Substitutions in a minibinder against Ferrimonas Immunity protein 50

The target was Immunity protein 50 from Ferrimonas, possibly a single domain of it.

Target sequence: MKVFSGIDLNDSFVMSWKLSASELLMELEASIWPDSELYLAPKSNEYTCYRRITLVFSGFTEVRGLYNIASTEGTVDLDGTTDYGNIDTFSKVLSGFLLSGSFGDVEVVGGHVQLEVTT

Starting binder sequence: GPRFYLRKNLKPFVDALRRYGVEIVVIKLSLDDPQPSTLDVVLDGEPGRIEIYREDSLPEDELVVTVSAKNKKIEEKLNQIVEAAIKEVNN

Backbone model:
Amino acid sequence: MKVFSGIDLNDSFVMSWKLSASELLMELEASIWPDSELYLAPKSNEYTCYRRITLVFSGFTEVRGLYNIASTEGTVDLDGTTDYGNIDTFSKVLSGFLLSGSFGDVEVVGGHVQLEVTT
Amino acid sequence: GPRFYLRKNLKPFVDALRRYGVEIVVIKLSLDDPQPSTLDVVLDGEPGRIEIYREDSLPEDELVVTVSAKNKKIEEKLNQIVEAAIKEVNN
Repeated sequence: MKVFSGIDLNDSFVMSWKLSASELLMELEASIWPDSELYLAPKSNEYTCYRRITLVFSGFTEVRGLYNIASTEGTVDLDGTTDYGNIDTFSKVLSGFLLSGSFGDVEVVGGHVQLEVTT
Repeated sequence: GPRFYLRKNLKPFVDALRRYGVEIVVIKLSLDDPQPSTLDVVLDGEPGRIEIYREDSLPEDELVVTVSAKNKKIEEKLNQIVEAAIKEVNN
């Protein structure tokens, strides 16, 4: 699933999500490939560049099927950080966007999506 | 303001901007419509913005690039850098 050039959302980890009246924000630790505008050379022993990125959904009329993060159990690794797995599916459909994972089986009705990274 | 035309090579363009001393602070990539992608940048300690978008009247492999900044000296310098970077990348 390569929705954005050079970014592998299936090889990415969901770190958090937050729904407000105007935005759905999903924070990811994403795998960035060399042909991406976001690419920085890997450090140390890394084969790929991993970056913290945000998927920003906006302009929607409704979001359905999203779990409350406070009621969702993540995977706690040995260093105490928590992740919520990958985005299992992500597609653009006529009605908006469909995505699934530990965060729920989500439909974003209408709107658009952007990928944002602070460097 | 000036409009520049980039053939579809965003990564080499971004790399060239960095080589010319443009610090890229925030990248917003648009997925699913003609909304601009944007780069929030810093040049000589001052903020600027570079917008990158498609127009239907242009070939599929061409992107429009525009610049804005509140500091007019910075805006002028950033325009010069963007023009030079595009010339380098398009060739």

Nothing here was measured: every structure and outcome is a computed prediction.

Ser30Phe made a poorer predicted binder than the starting design, which served as the template, the best design so far. Serine, on the binder's second strand, had hydrogen-bonded to target Gln114. Phenylalanine cannot make that side-chain bond and may have been too bulky, but the variant could not be placed reliably on the target.

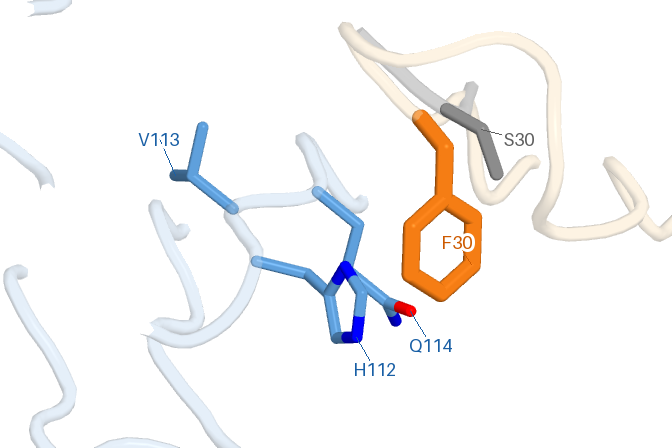
Ser30Phe beside target His112, Val113 and Gln114, with the old side chain gray, the new one orange and target residues blue. Here and below, any dashes link polar atoms that lie close in one sampled model; the text goes by what most predictions agree on, which may be fewer bonds.

Val25Ser, Ile27Lys and Leu29Phe together scored far below the template. All three original residues paired with the target's backbone, while Ile27 also packed against target Leu38 and Val117, and Leu29 against Phe4 and Leu38. A charge or a large ring may have disrupted this hydrophobic patch, though no dependable complex emerged to show it.

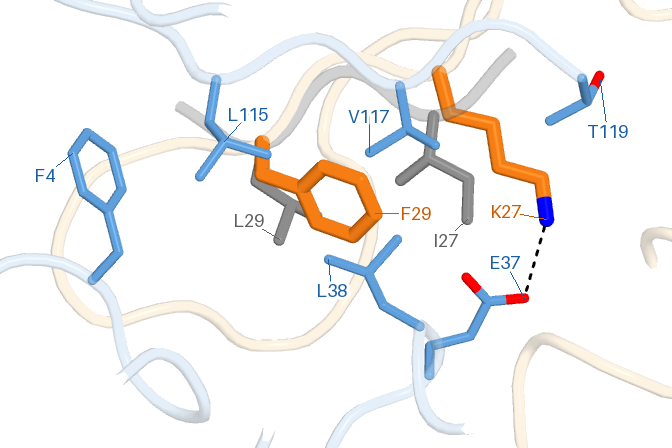
Ile27Lys and Leu29Phe with target Phe4, Leu38, Leu115 and Val117.

Leu10Pro with Ser30Asn was predicted to be harmful. Leu10, in the binder's first helix, had rested against target Glu37, and Ser30 had bonded to target Gln114. Proline often distorts helices, making it a plausible cause, but the binding arrangement was uncertain and neither substitution was tested alone.

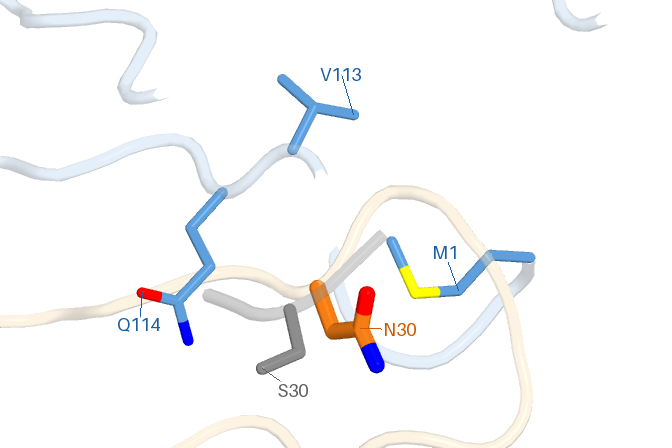
Ser30Asn near target Val113 and Gln114.

Leu31Met with Asp33Met, both in a binder loop, scored level with the template and was not kept. Met31 reproduced leucine's packing against target Val3, Phe4 and Val113 and its backbone bond to Val113, suggesting that either hydrophobic side chain fitted. Asp33 had only grazed target His112, and Met33 found no lasting contact.

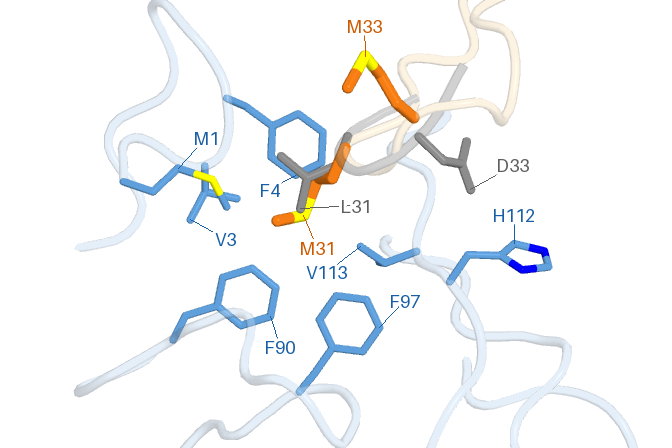
Leu31Met and Asp33Met with target Val3, Phe4, His112 and Val113.

Lys11Glu with Asp32Thr gave a poorer predicted binder. Lys11 had lain against the target loop spanning Pro34 to Tyr39, and Asp32 against target His112. Glutamate might have been repelled by that loop's Asp35 and Glu37, although the variant's position was too uncertain to confirm this.

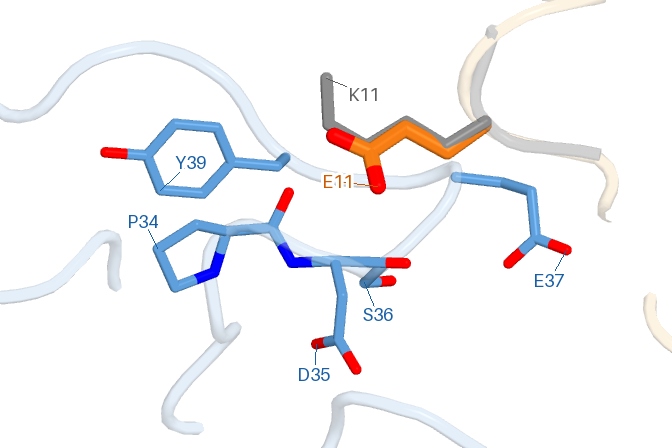
Lys11Glu, overlaid on the template's pose, beside target Pro34, Asp35, Ser36, Glu37 and Tyr39.

Leu10Ile with Val26Phe scored below the template. Leu10 had packed against target Glu37, and Val26 against target Glu116. Isoleucine suits helices less well than leucine, and phenylalanine needs more room than valine, but without a trustworthy complex the cause remained open.

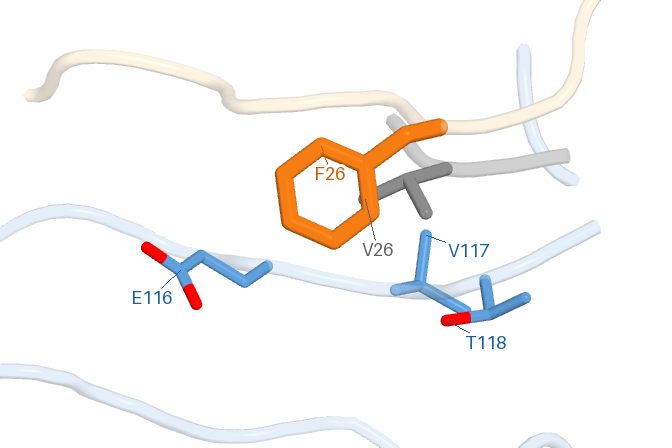
Val26Phe beside target Glu116, Val117 and Thr118.

Leu39Tyr was predicted to be helpful and became the template. Leucine, on the binder's third strand, had made no consistent target contact, whereas tyrosine packed against target Glu37 and hydrogen-bonded to it. Its longer reach and hydroxyl probably explained the gain. Elsewhere, binder Leu29 picked up target Leu115, while binder Val14, Val26 and Ile27 lost packing against Glu37, Glu116 and Val117, respectively.

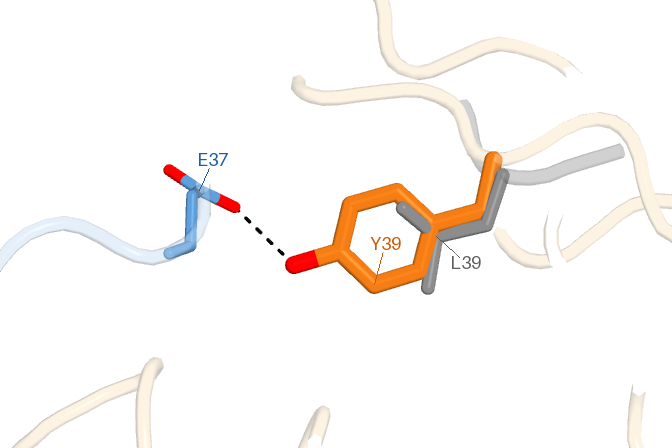
Leu39Tyr with target Glu37.

Lys28Arg with Leu29Ile scored above the template, and both were carried forward. In that template Lys28 had simply packed against target Glu116; arginine formed a salt bridge with it and also lay against Gln114. Ile29 kept leucine's contacts with target Glu37, Leu38 and Leu115 but lost Phe4, and binder Val26 regained Glu116. Either substitution could have supplied the gain.

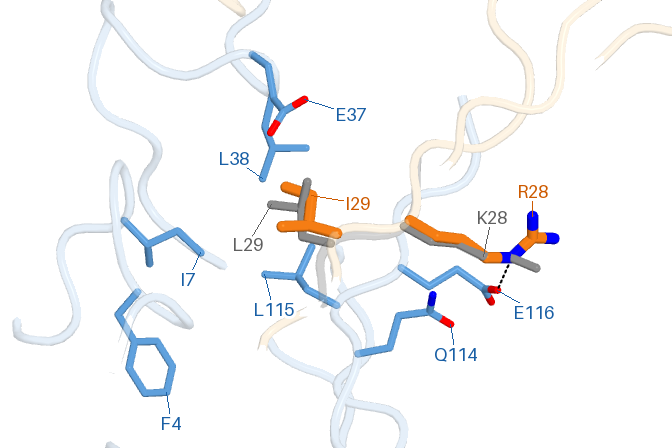
Lys28Arg and Leu29Ile with target Phe4, Glu37, Leu38, Gln114, Leu115 and Glu116.

Leu10Lys with Ser30Asp produced a better predicted binder, which became the template. Lys10 preserved the packing against target Glu37 and added a salt bridge, while Asp30, like the serine by then, only brushed target Val113 and Gln114. Binder Ser37 also gained a hydrogen bond to Glu37, although binder Arg18 came near the like-charged target Arg51. Better pairing with the Glu37 carboxylate was the likeliest explanation.

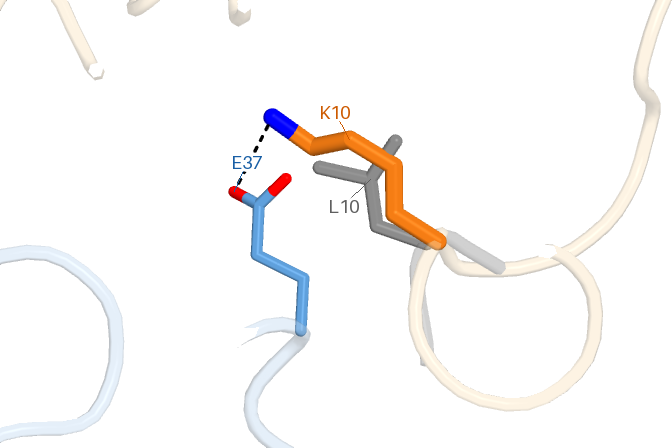
Leu10Lys with target Glu37.

Val25Pro with Arg28Lys was predicted to be harmless, and the template stayed. Pro25 retained a backbone bond to target Thr119, presumably through its carbonyl, though binder Ile24 lost its own. Lys28 still packed against target Gln114 and Glu116 without the salt bridge, and binder Gln35 gained a bond to the backbone of target Val3.

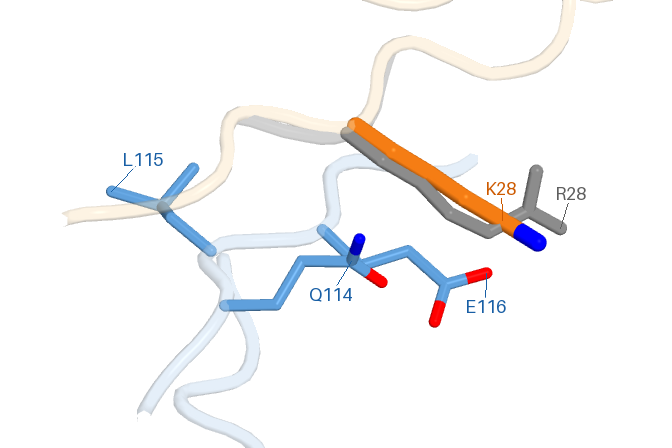
Arg28Lys with target Gln114, Leu115 and Glu116.

Arg28Gln with Tyr39Asp made a much poorer predicted binder, with no reliable placement on the target. Arg28 had formed a salt bridge with target Glu116, and binder Tyr39 a hydrogen bond with target Glu37. Removing a positive charge near one glutamate and adding a negative charge near the other could both have hurt.

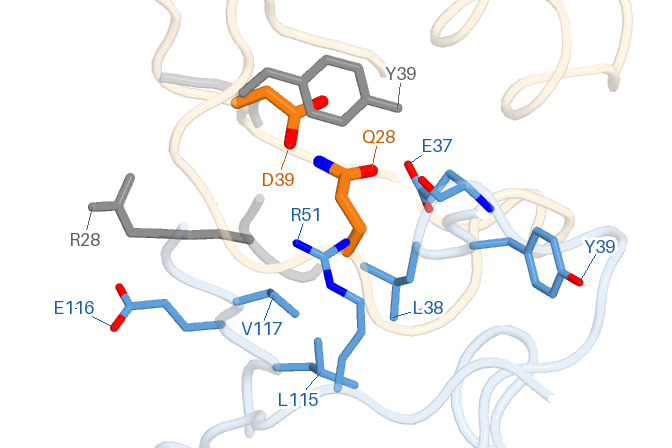
Arg28Gln and Tyr39Asp, overlaid on the template's pose, with target Glu37 and Glu116.

Arg18His, Arg28Phe and Ser37Trp together scored far below the template. Histidine should have eased any repulsion from target Arg51, but the aromatic rings replaced the binder's polar partners for target Glu116 and Glu37. Lost bonds or crowding may have been responsible; the modelled complex was too doubtful to say.

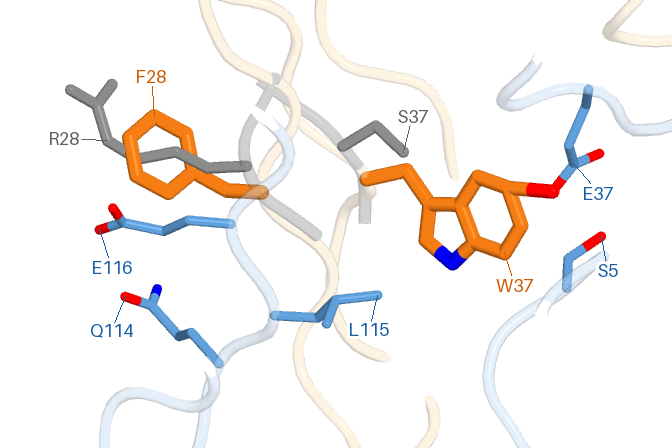
Arg28Phe and Ser37Trp with target Ser5, Glu37, Gln114 and Glu116.

Arg28Lys alone left the predicted binding essentially unchanged and was not adopted. Lysine kept the packing against target Gln114 and Glu116 but dropped the salt bridge. That bridge therefore seemed dispensable, at least while a long, positive side chain remained.

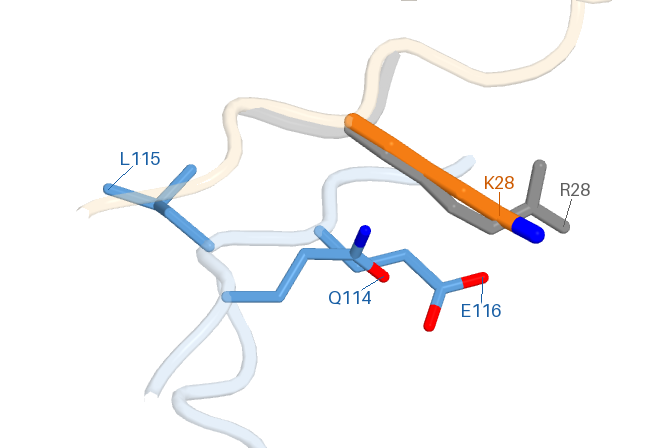
Arg28Lys beside target Gln114, Leu115 and Glu116.

Lys11Ser, Val26Thr and Arg28Met were jointly predicted to be harmful. Lys11 had covered target Pro34, Asp35, Ser36 and Tyr39, whereas the short serine reached only Asp35. Thr26 and Met28 both packed against target Glu116, but methionine lost the salt bridge and the Gln114 contact. Reduced coverage and less positive charge probably outweighed new contacts elsewhere.

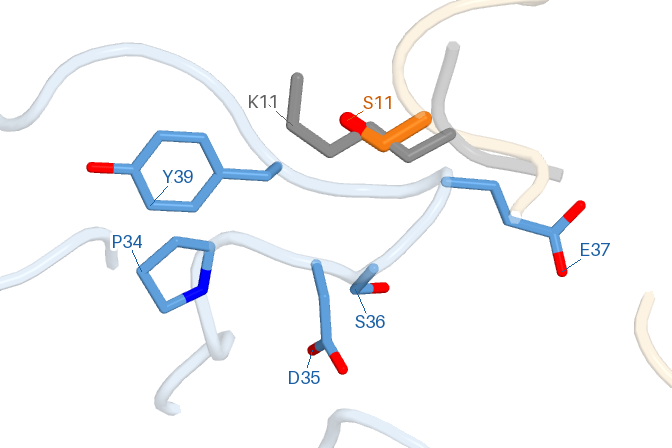
Lys11Ser beside target Pro34, Asp35, Ser36 and Tyr39.

Val25Lys, Arg28Lys and Pro34Gly gave a better predicted binder and were carried forward. Lys25 kept the backbone bond to target Thr119, Lys28 again packed without a salt bridge, and neither residue at binder position 34 steadily touched the target. Binder Val14, Ile29 and Gln35 gained contacts with target Glu37, Phe4 and Val3, respectively, while Leu31 lost Leu115. Since Arg28Lys alone had been neutral, added charge at 25 or loop flexibility at 34 may have helped, though the contacts did not settle this.

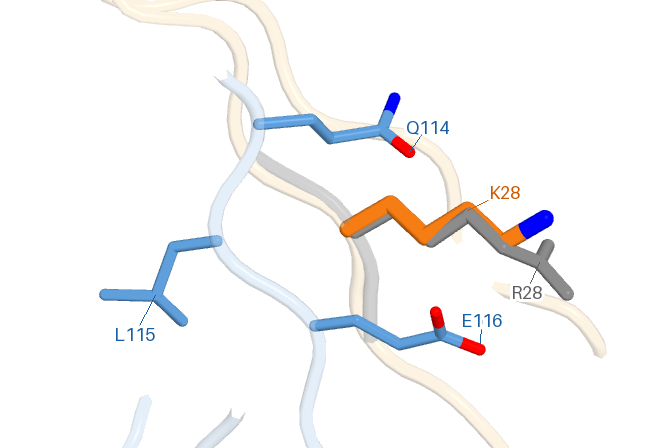
Arg28Lys next to target Gln114, Leu115 and Glu116.

Tyr39Phe scored below the template. Phenylalanine packed against target Glu37 but could not hydrogen-bond to it, and binder Gln35 lost its packing against target Ser5. Because only the hydroxyl had been removed, that group appeared central to tyrosine's advantage.

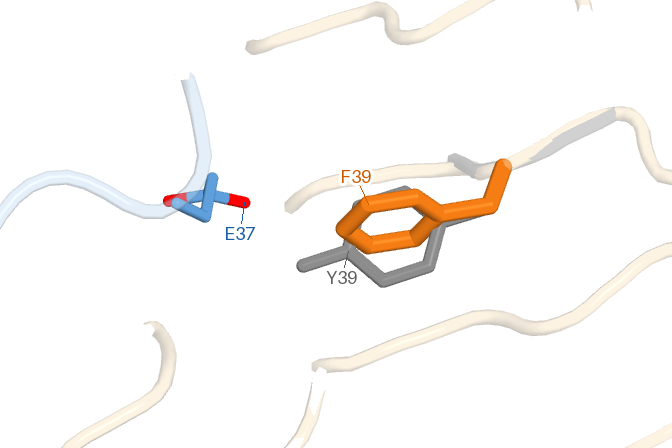
Tyr39Phe with target Glu37.

The best design overall carried Leu10Lys, Val25Lys, Leu29Ile, Ser30Asp, Pro34Gly and Leu39Tyr, with position 28 back to lysine. It was a far better predicted binder than the start, and its interface was modelled with confidence.

Final binder sequence: GPRFYLRKNKKPFVDALRRYGVEIKVIKIDLDDGQPSTYDVVLDGEPGRIEIYREDSLPEDELVVTVSAKNKKIEEKLNQIVEAAIKEVNN

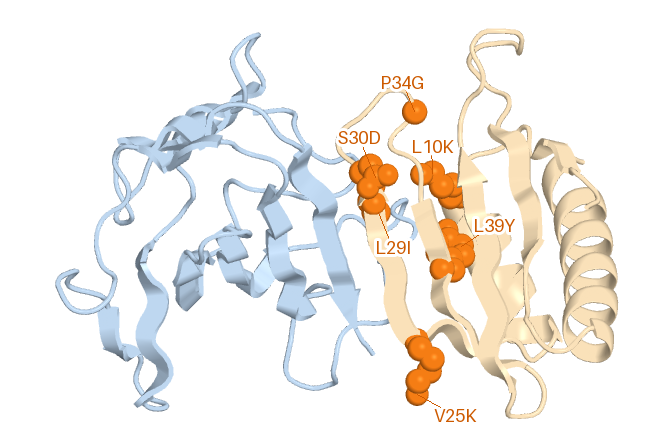
The final complex, with the target pale blue, the binder pale orange and side chains that differ from the start as orange spheres.

The predictions favored a binder whose positions 25, 27, 29 and 31 paired with the backbone of target Thr119, Val117, Leu115 and Val113. Aliphatic side chains at 27, 29 and 31 suited the hydrophobic surface around target Val3, Phe4, Leu38 and Leu115. They also favored hydrogen-bond donors around target Glu37: tyrosine at binder position 39 had the clearest support, joined by Lys10 and Ser37. Long, positive side chains suited position 11, against the target's acidic loop, and position 28, beside target Glu116, where lysine and arginine served equally. Small polar serine or aspartate fitted position 30, facing target Gln114.

The predictions disfavored phenylalanine at binder positions 30 and 39. Other warnings came only from combined substitutions and were less certain: acids at 11 or 39, serine at 11, a charge at 27, uncharged residues at 28, proline or isoleucine at 10, and large rings at 26, 29 or 37.